Swaps in an antibody Fv against a Methanosarcina pilin-domain protein

The target is an archaeal type IV pilin N-terminal domain-containing protein from Methanosarcina, possibly one domain of a longer protein. The binder is an antibody Fv. Structures and outcomes here are both computed; no binding has been measured.

Target sequence: MNSIDTPADSTHISVEEWVDAPSNTIYLRHVGGEPIYTKDLKINVNIDGETHVYSSANISENLGGKSFWELADVIEINTSKEWGRSVPDEDNVDVKLIDTESREVLPKCRISFSP
Starting design: VH: QVQLVQSGAEVKKPGSSVKVSCKASGGTFSNALIGWVRQAPGQGLEWVGSVIPLRGTTNYARKFQGRVTITADKSSNIAYMELTSLRFEDTAVYYCARIGPLFVDESGFVPLPEETVWGQGTTVTVSS VL: QSALTQPPSASGSPGQSVTISCTGTYNDVGYLQDVSWYQQHAGKVPKLMIFENSRRASGVPDRFSGSKSGNTASLTVSGLQAEDEADYYCSSFDINKVLAVFGGGTKLTVL

Predicted complex (target, then binder):
Amino acid sequence: MNSIDTPADSTHISVEEWVDAPSNTIYLRHVGGEPIYTKDLKINVNIDGETHVYSSANISENLGGKSFWELADVIEINTSKEWGRSVPDEDNVDVKLIDTESREVLPKCRISFSP
Amino acid sequence: QVQLVQSGAEVKKPGSSVKVSCKASGGTFSNALIGWVRQAPGQGLEWVGSVIPLRGTTNYARKFQGRVTITADKSSNIAYMELTSLRFEDTAVYYCARIGPLFVDESGFVPLPEETVWGQGTTVTVSS
Amino acid sequence: QSALTQPPSASGSPGQSVTISCTGTYNDVGYLQDVSWYQQHAGKVPKLMIFENSRRASGVPDRFSGSKSGNTASLTVSGLQAEDEADYYCSSFDINKVLAVFGGGTKLTVL
Repeated sequence: MNSIDTPADSTHISVEEWVDAPSNTIYLRHVGGEPIYTKDLKINVNIDGETHVYSSANISENLGGKSFWELADVIEINTSKEWGRSVPDEDNVDVKLIDTESREVLPKCRISFSP
Repeated sequence: QVQLVQSGAEVKKPGSSVKVSCKASGGTFSNALIGWVRQAPGQGLEWVGSVIPLRGTTNYARKFQGRVTITADKSSNIAYMELTSLRFEDTAVYYCARIGPLFVDESGFVPLPEETVWGQGTTVTVSS
Repeated sequence: QSALTQPPSASGSPGQSVTISCTGTYNDVGYLQDVSWYQQHAGKVPKLMIFENSRRASGVPDRFSGSKSGNTASLTVSGLQAEDEADYYCSSFDINKVLAVFGGGTKLTVL
């Protein structure tokens, strides 16, 4: 999915996603859509079939204590620090954003990070 | 308010069976994980097993495999734990806990531990 | 099947702080995930105090705090009061196995 295809779905959150394998870090940049309240957000990260959950408290701390994840903000998930888990590359990672208030997966348009 | 109300205390003889019920009120049951935890006198909490009523999925701790059956009736919001071939060591308080709500998809489920509710406990005494 | 280790006891004087540890067994898949802490007074049901390592449950005072560093979680009770005397259990839910594990519990005594 790319930025050209996002305009028709007003509920979409556009997210630029990439992995730095040497640092075992997943990056999630908010690049479009509504701001997301961190207290209502969990991030389901599947790495090679294993499920991991990044919690609301960690997200808020990750964003310097902000109440919401919004345009240009980046969530950085160090998978080795959080879960003792390496991340080989972004093809092995599936990210879902969970709204804990509605108990639904937020519609997400993944934007590839690449020049 | 979600509450879990368990069946009353039971006195059983060795070799018999017990079936403890756990009824949820004030909330949904089917999209939750219902777990069973026991605590023998003076001992710590010990996981027995669980059921996900929506899927019918059960998982039992290895210690209880073959002696425990956990079931759920979604229409009545009642979960049951049956323990057979009772021994004196099975004397304990048996708790149910509702871990929910759940988000469930093809990759697994995501519990909301902040919404966990415990039942009041059911004392099971095994004596001759 | 429990892989969580807690000290069997801890103690402190009123007004002091006490920290209770909870350590997972490390191996290829045994890394400690999100931790909950339960308080249990004698004869009562367990009460959730901390979830997701550091979040306080509703109605839990600020003097209860939790943290996790590597494969060790900690519960800190500051400003100890007589009513804090209880058993404390850490717990972790293994989402991939759909299975909870508990620590052995810590008896906290207020001197």

Residues are numbered sequentially along each chain. In the starting model, the long heavy-chain CDR-H3 loop does much of the work. Its Asp105 and Glu106 form salt bridges with target Lys96, Glu115 pairs with target Arg103, and Phe103 rests on target Ile98 and Val105. The light chain covers a neighbouring patch: Glu52 pairs with target Lys42, Tyr31 lies against target Trp83 and Gly84, and Asn96 hydrogen-bonds to the backbone of target Thr51. Each round tests a pair of swaps on the reference, the best design so far.

Round 1. Is predicted binding to the target worse or better with heavy-chain Pro101→Asp and light-chain Asn96→Leu?
Result: Much worse, by prediction, and the reference stays. Pro101 rests on target Arg103, and Asn96 holds the Thr51 backbone through its side chain. The model gives no trustworthy placement for either new residue. Leucine cannot make asparagine's hydrogen bond, which may contribute, but the two swaps are not separated.

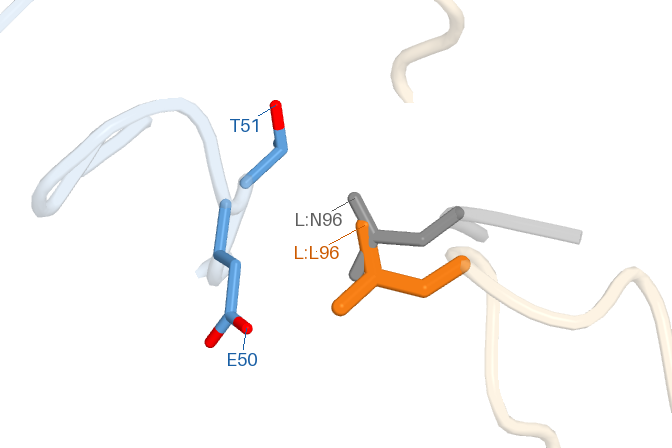
Light-chain Asn96→Leu near target Glu50 and Thr51, with the old side chain in gray, the new one in orange and the target's residues in blue. These views use one predicted model apiece and draw its polar contacts as dashes; a bond that most other predictions lack is treated as absent in the text.

Round 2. I would appreciate it if you could let me know whether the heavy-chain Gly108→Asn and light-chain Lys97→Arg substitutions tend to improve or spoil predicted binding.
Result: They tend to improve it in the model, and the pair becomes the new reference. Gly108 has no lasting contact; Asn108 hydrogen-bonds to target Lys96 and touches Val105. Light-chain residue 97 has no steady contact before or after. The pose shifts, costing Asp105 its salt bridge with Lys96 and bringing heavy-chain Arg98 near the like-charged Arg103. Asparagine's polar side chain, which glycine lacks, probably helps, though the pair was tested together.

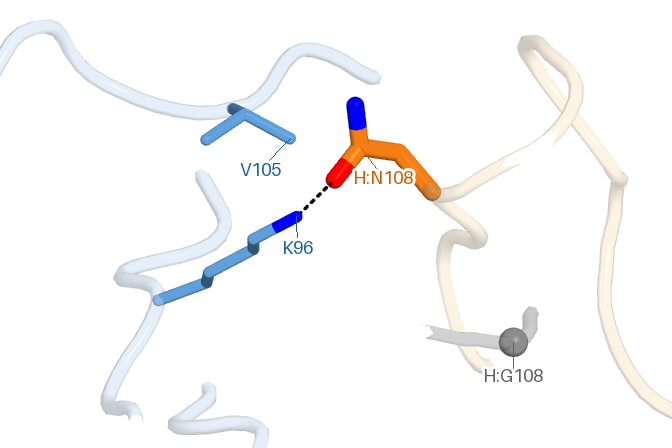
Heavy-chain Gly108→Asn near target Lys96 and Val105, with the old binder laid onto the new pose.

Round 3. Are light-chain Glu52→Tyr and Asn96→His gain-of-affinity substitutions?
Result: No, predicted affinity falls sharply, so the reference is kept. Glu52 pairs with target Lys42 and touches Ser55, while Asn96 touches Glu50 and bonds to the Thr51 backbone. Neither replacement can be placed with confidence. Tyrosine has no negative charge to offer Lys42, a likely part of the loss, but histidine's share is unknown.

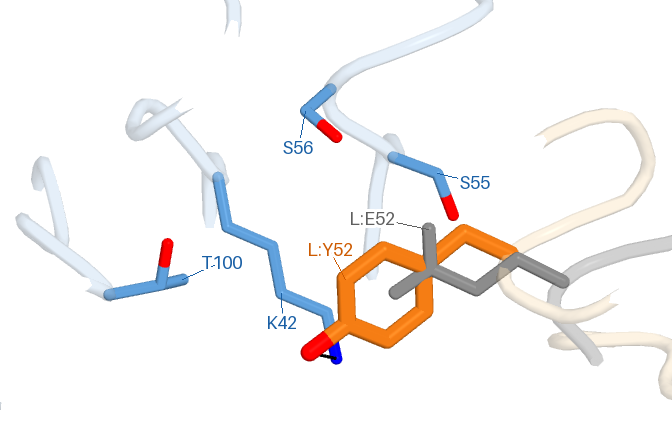
Light-chain Glu52→Tyr near target Lys42, Ser55, Ser56 and Thr100.

Round 4. Is the variant with heavy-chain Arg98→Tyr and light-chain Tyr31→Ser a stronger predicted binder than the reference?
Result: No, it is predicted to be weaker and is not carried forward. Tyr98 makes no steady contact, although the swap removes Arg98's positive charge from beside target Arg103. Ser31 hydrogen-bonds to the backbone of target Glu82 and still meets Trp83, but loses Gly84. Serine offers less surface than tyrosine, which may matter here; the contacts do not settle which swap costs more.

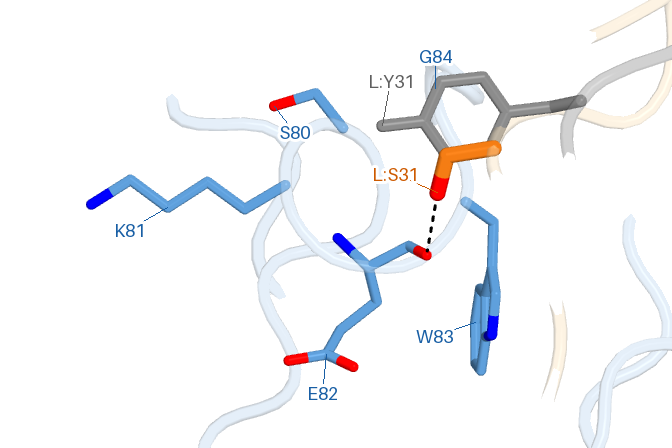
Light-chain Tyr31→Ser near target Ser80, Lys81, Glu82, Trp83 and Gly84.

Round 5. True or false: the variant with heavy-chain Pro111→Asp and Leu112→Val is predicted to bind the target less tightly than the reference does.
Result: True, it is predicted to bind less tightly, and the reference stands. Pro111 gives a backbone hydrogen bond to target Lys42 and touches Val53; Asp111 replaces these with a salt bridge to Lys42. Leu112 covers Thr100 and Arg103, whereas Val112 only grazes Arg103. Valine's smaller side chain may give up useful surface that the new charge pair does not repay.

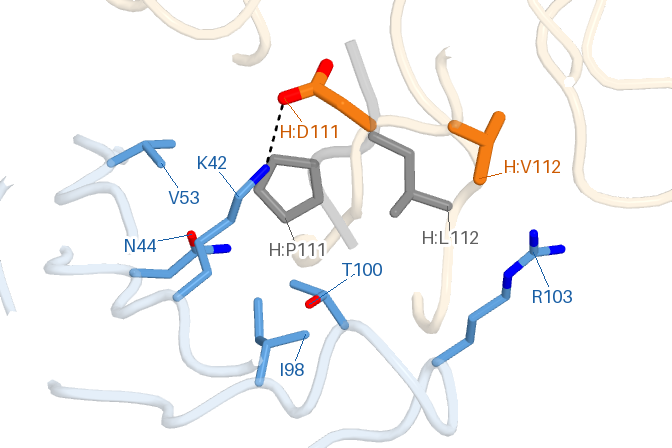
Heavy-chain Pro111→Asp and Leu112→Val near target Lys42, Asn44, Val53, Ile98, Thr100 and Arg103.

Round 6. Is predicted binding worse or better with light-chain Tyr31→Phe and Asn96→Leu?
Result: Worse, according to the model; the reference does not change. Phe31 keeps tyrosine's contacts with target Trp83 and Gly84. Leu96 still touches Glu50 but loses the hydrogen bond to the Thr51 backbone, which its nonpolar side chain cannot make. That is a plausible cause, though not an isolated one. Heavy-chain Leu102 and Val104 gain contact with Ile98, without rescuing the prediction.

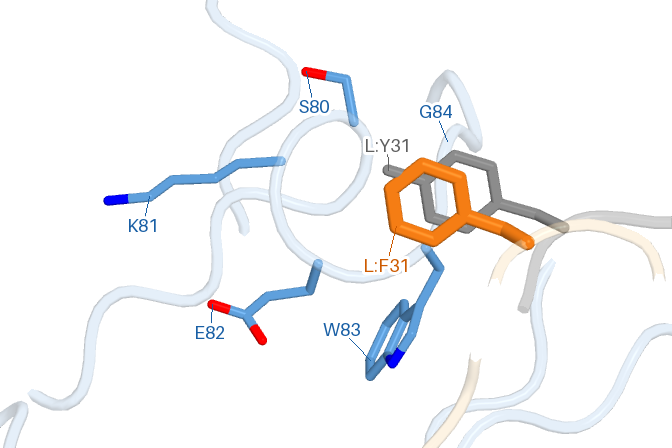
Light-chain Tyr31→Phe near target Ser80, Lys81, Glu82, Trp83 and Gly84.

Round 7. Could you let me know whether heavy-chain Leu102→Lys and Pro111→Ile tend to improve or spoil predicted binding?
Result: They tend to spoil it badly in the model, so neither is kept. Leu102 lies against target Arg103, while Pro111 bonds to Lys42 through its backbone and touches Val53. The variant's pose is too uncertain to read new contacts from. Lysine would bring positive charge towards Arg103, so repulsion is a reasonable suspicion, with isoleucine's part unresolved.

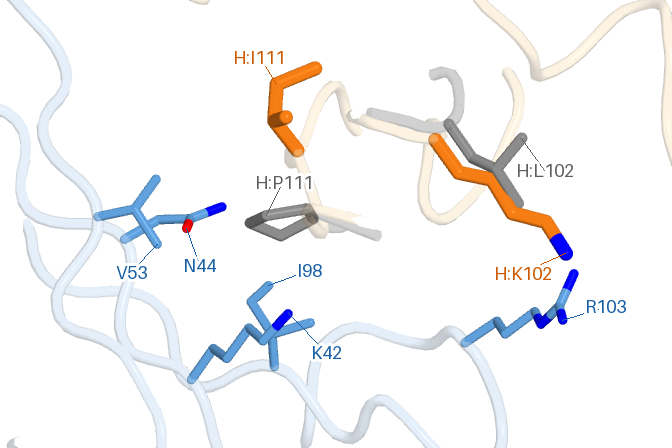
Heavy-chain Pro111→Ile and Leu102→Lys near target Lys42, Asn44, Val53, Ile98 and Arg103, with the variant laid onto the earlier design's pose.

Round 8. Are heavy-chain Asn31→Asp and Pro101→Ile gain-of-affinity substitutions?
Result: Yes, predicted affinity improves, and this variant becomes the reference. Neither old residue has a steady contact. Asp31 now grazes target Arg103, and Ile101 forms a backbone hydrogen bond to it. The pose shifts: Leu102 and Val104 meet Ile98, and Arg98 is no longer crowded against Arg103. Aspartate's negative charge suits a site beside arginine, but the gain belongs to the pair.

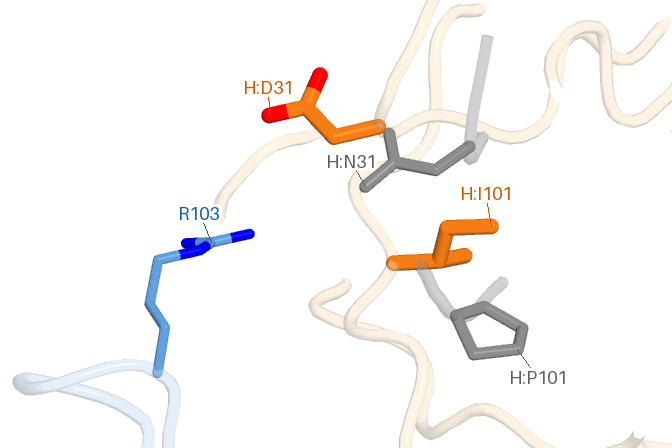
Heavy-chain Pro101→Ile and Asn31→Asp near target Arg103.

Round 9. Is the variant with light-chain Asp34→Asn and Ile95→Tyr a stronger predicted binder than the reference?
Result: No, the model makes it weaker, and the reference remains. Asp34 hydrogen-bonds to target Ser55; Asn34 has no steady contact. Tyr95 keeps Thr51 and adds Val53, but heavy-chain Val110 loses its own contact with Val53. The lost Ser55 bond may outweigh tyrosine's extra reach, though the two effects cannot be separated.

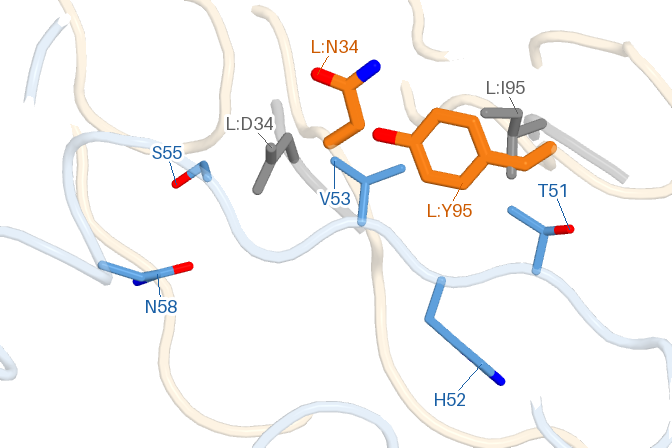
Light-chain Ile95→Tyr and Asp34→Asn near target Thr51, His52, Val53, Ser55 and Asn58.

Round 10. True or false: with heavy-chain Ile101→Tyr and Val104→Gln, the variant is predicted to bind less tightly than the reference.
Result: True, predicted binding is less tight, and the swaps are dropped. Tyr101 merely grazes target Arg103, without Ile101's backbone hydrogen bond. Gln104 keeps Ile98 and Val105 but leaves Lys96. Leu102 also loses Ile98. Polar glutamine is probably a poorer match than valine for those greasy neighbours, although Tyr101 may share the blame.

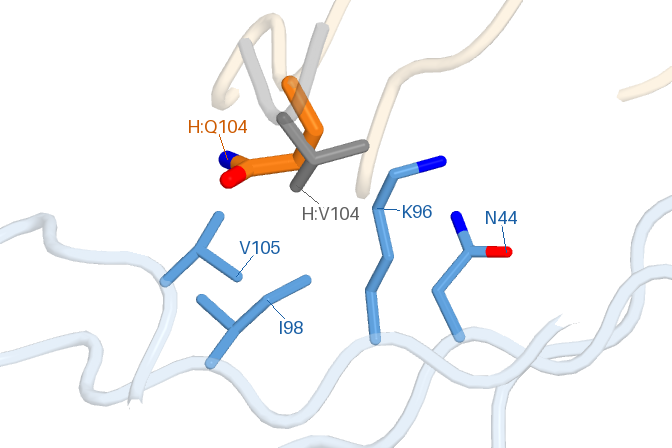
Heavy-chain Val104→Gln near target Asn44, Lys96, Ile98 and Val105.

Round 11. Is predicted binding worse or better with heavy-chain Phe103→Leu and light-chain Asn96→Ser?
Result: Neither; it is predicted to be about the same, and the reference is retained. Residue 103 has no steady target contact in either form. Ser96 only brushes Glu50 and Thr51, losing asparagine's hydrogen bond. Elsewhere, heavy-chain Asn108 gains a hydrogen bond to target Asn46, which may offset the smaller serine's weaker hold.

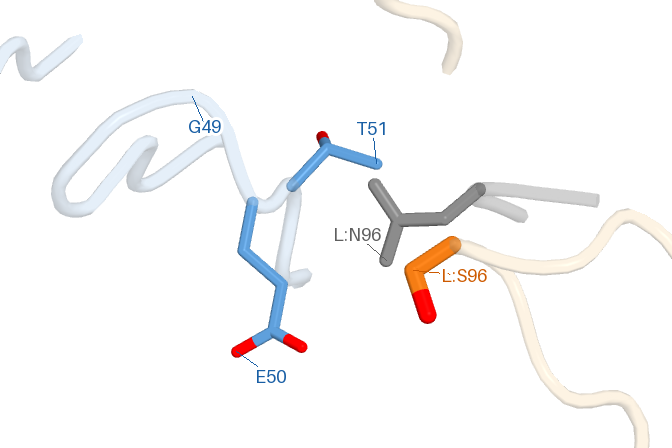
Light-chain Asn96→Ser near target Gly49, Glu50 and Thr51.

Round 12. Please let me know whether light-chain Ile95→Leu and Asn96→His tend to improve or spoil predicted binding.
Result: They tend to spoil it in the model, and the reference is unchanged. Leu95 keeps target Thr51 and adds His52. His96 only skims Glu50 and gives up the bond to the Thr51 backbone. That lost bond may contribute, but it was also missing in the previous round, where the prediction held level, so the contacts do not fully explain the drop.

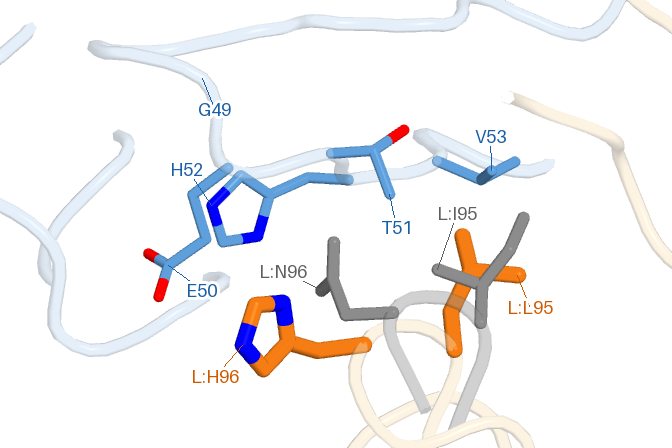
Light-chain Ile95→Leu and Asn96→His near target Gly49, Glu50, Thr51, His52 and Val53.

Round 13. Are light-chain Tyr31→Thr and Asn96→Tyr gain-of-affinity substitutions?
Result: No, predicted affinity is roughly unchanged, and the reference stays in place. Thr31 trades target Trp83 for Glu82. Tyr96 lies against Glu50 and Thr51 but lacks asparagine's hydrogen bond. The larger residue at 96 may compensate for the smaller one at 31, so neither swap can be called neutral by itself.

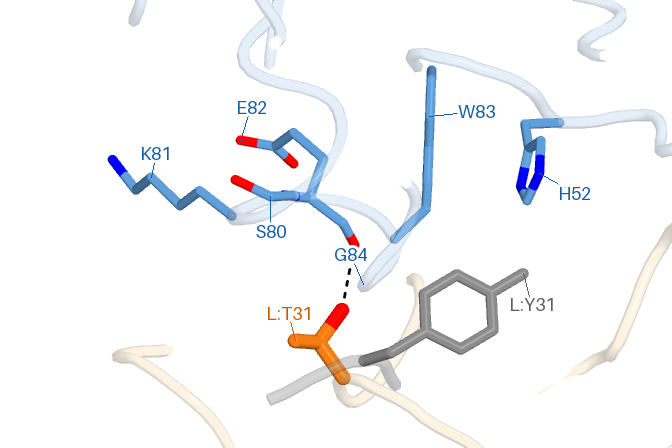
Light-chain Tyr31→Thr near target His52, Ser80, Lys81, Glu82, Trp83 and Gly84.

Round 14. Is the variant with heavy-chain Asn108→Lys and light-chain Glu52→Asp a stronger predicted binder than the reference?
Result: No, the two are predicted to be about equivalent, so the reference holds. Asp52 keeps both the salt bridge with target Lys42 and the contact with Ser55, as expected from its matching charge. Lys108 hydrogen-bonds to the backbone of Gly49, but heavy-chain Asp105 loses its salt bridge with Lys96.

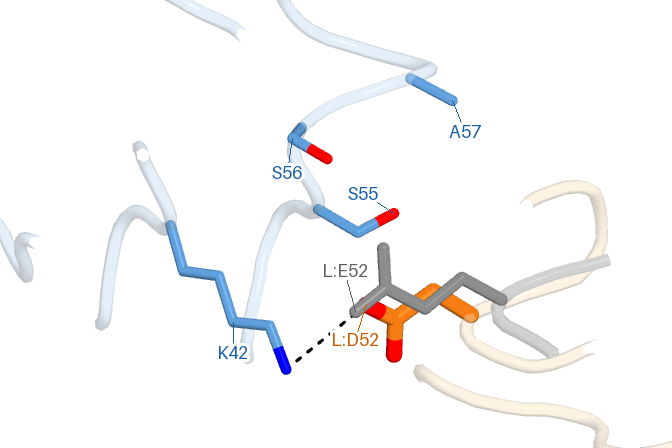
Light-chain Glu52→Asp near target Lys42, Ser55, Ser56 and Ala57.

Round 15. True or false: the variant with heavy-chain Asp31→Ser and light-chain Glu52→Pro is predicted to bind less tightly than the reference.
Result: True, and by a wide margin in the model; the reference is kept. Ser31 still grazes target Arg103, though without aspartate's charge. Pro52 touches Ser55 and Ala57 but cannot pair with Lys42. Losing that salt bridge is the likeliest cost, although both swaps remove a negative charge.

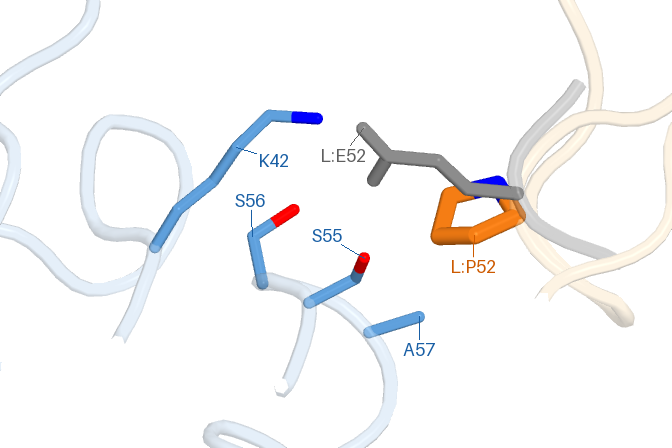
Light-chain Glu52→Pro near target Lys42, Ser55, Ser56 and Ala57.

Round 16. Is predicted binding worse or better with heavy-chain Asp31→Glu and light-chain Glu52→Ala?
Result: Worse, in the model's estimate, and neither swap is adopted. Glu31 gains a salt bridge with target Arg103. Ala52 only skims Ser55 and Ala57, and the pairing with Lys42 is gone. Uncharged alanine cannot replace it, and the new bridge at Arg103 apparently does not make up the difference.

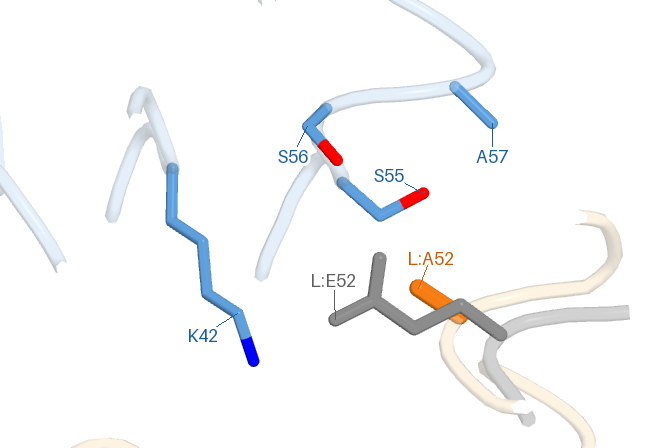
Light-chain Glu52→Ala near target Lys42, Ser55, Ser56 and Ala57.

Round 17. Do heavy-chain Val110→Trp and Glu115→Trp tend to improve or spoil predicted binding?
Result: They tend to spoil it severely in the model, and the reference survives. Trp110 touches target Asn44, Val53 and Ile98 but leaves Lys42. Trp115 lies against Arg103 without glutamate's salt bridge, and the neighbouring Pro111 loses its backbone bond to Lys42. Replacing an acid that pairs with arginine is a likely cost, but the bulk at 110 may matter too.

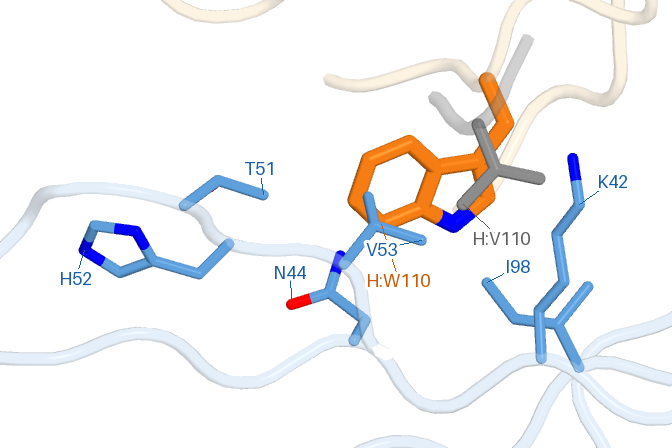
Heavy-chain Val110→Trp near target Lys42, Asn44, Thr51, His52, Val53 and Ile98.

Which design is best overall? It is the one from round 8, carrying heavy-chain Asn31→Asp, Pro101→Ile and Gly108→Asn with light-chain Lys97→Arg. It is predicted to bind far better than the starting design, and its modelled interface is confident.

Final design: VH: QVQLVQSGAEVKKPGSSVKVSCKASGGTFSDALIGWVRQAPGQGLEWVGSVIPLRGTTNYARKFQGRVTITADKSSNIAYMELTSLRFEDTAVYYCARIGILFVDESNFVPLPEETVWGQGTTVTVSS VL: QSALTQPPSASGSPGQSVTISCTGTYNDVGYLQDVSWYQQHAGKVPKLMIFENSRRASGVPDRFSGSKSGNTASLTVSGLQAEDEADYYCSSFDINRVLAVFGGGTKLTVL

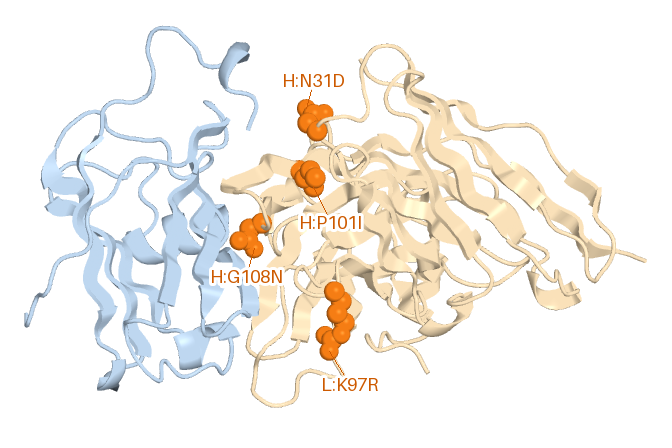
The whole final complex, with the target in pale blue, the binder in pale orange and the side chains that differ from the start as orange spheres.

What does this target want from a binder? The predictions favor acids facing its basic residues. Light-chain position 52 is the clearest case: aspartate holds level with glutamate, while tyrosine, proline and alanine all fall, though always alongside another swap. Heavy-chain Glu115 opposite Arg103 looks similar on one paired test, and Asp105 opposite Lys96 fits the pattern without having been swapped.

Between these charges, heavy-chain positions 102, 104, 110 and 112 favor hydrophobic side chains of moderate size against Ile98, Val105, Val53 and Thr100. Positions 101 and 111 contribute backbone hydrogen bonds to Arg103 and Lys42. At light-chain 96, asparagine is the safe choice; leucine and histidine accompany losses, while serine and tyrosine hold level in their pairs. Tyrosine at light-chain 31 is also safest, but the evidence is mixed.

The predictions advise against removing negative charge near Lys42 or Arg103, adding positive charge at heavy-chain 102, or forcing tryptophan into 110 and 115 together. Because every round changes two residues, these remain leanings rather than proofs.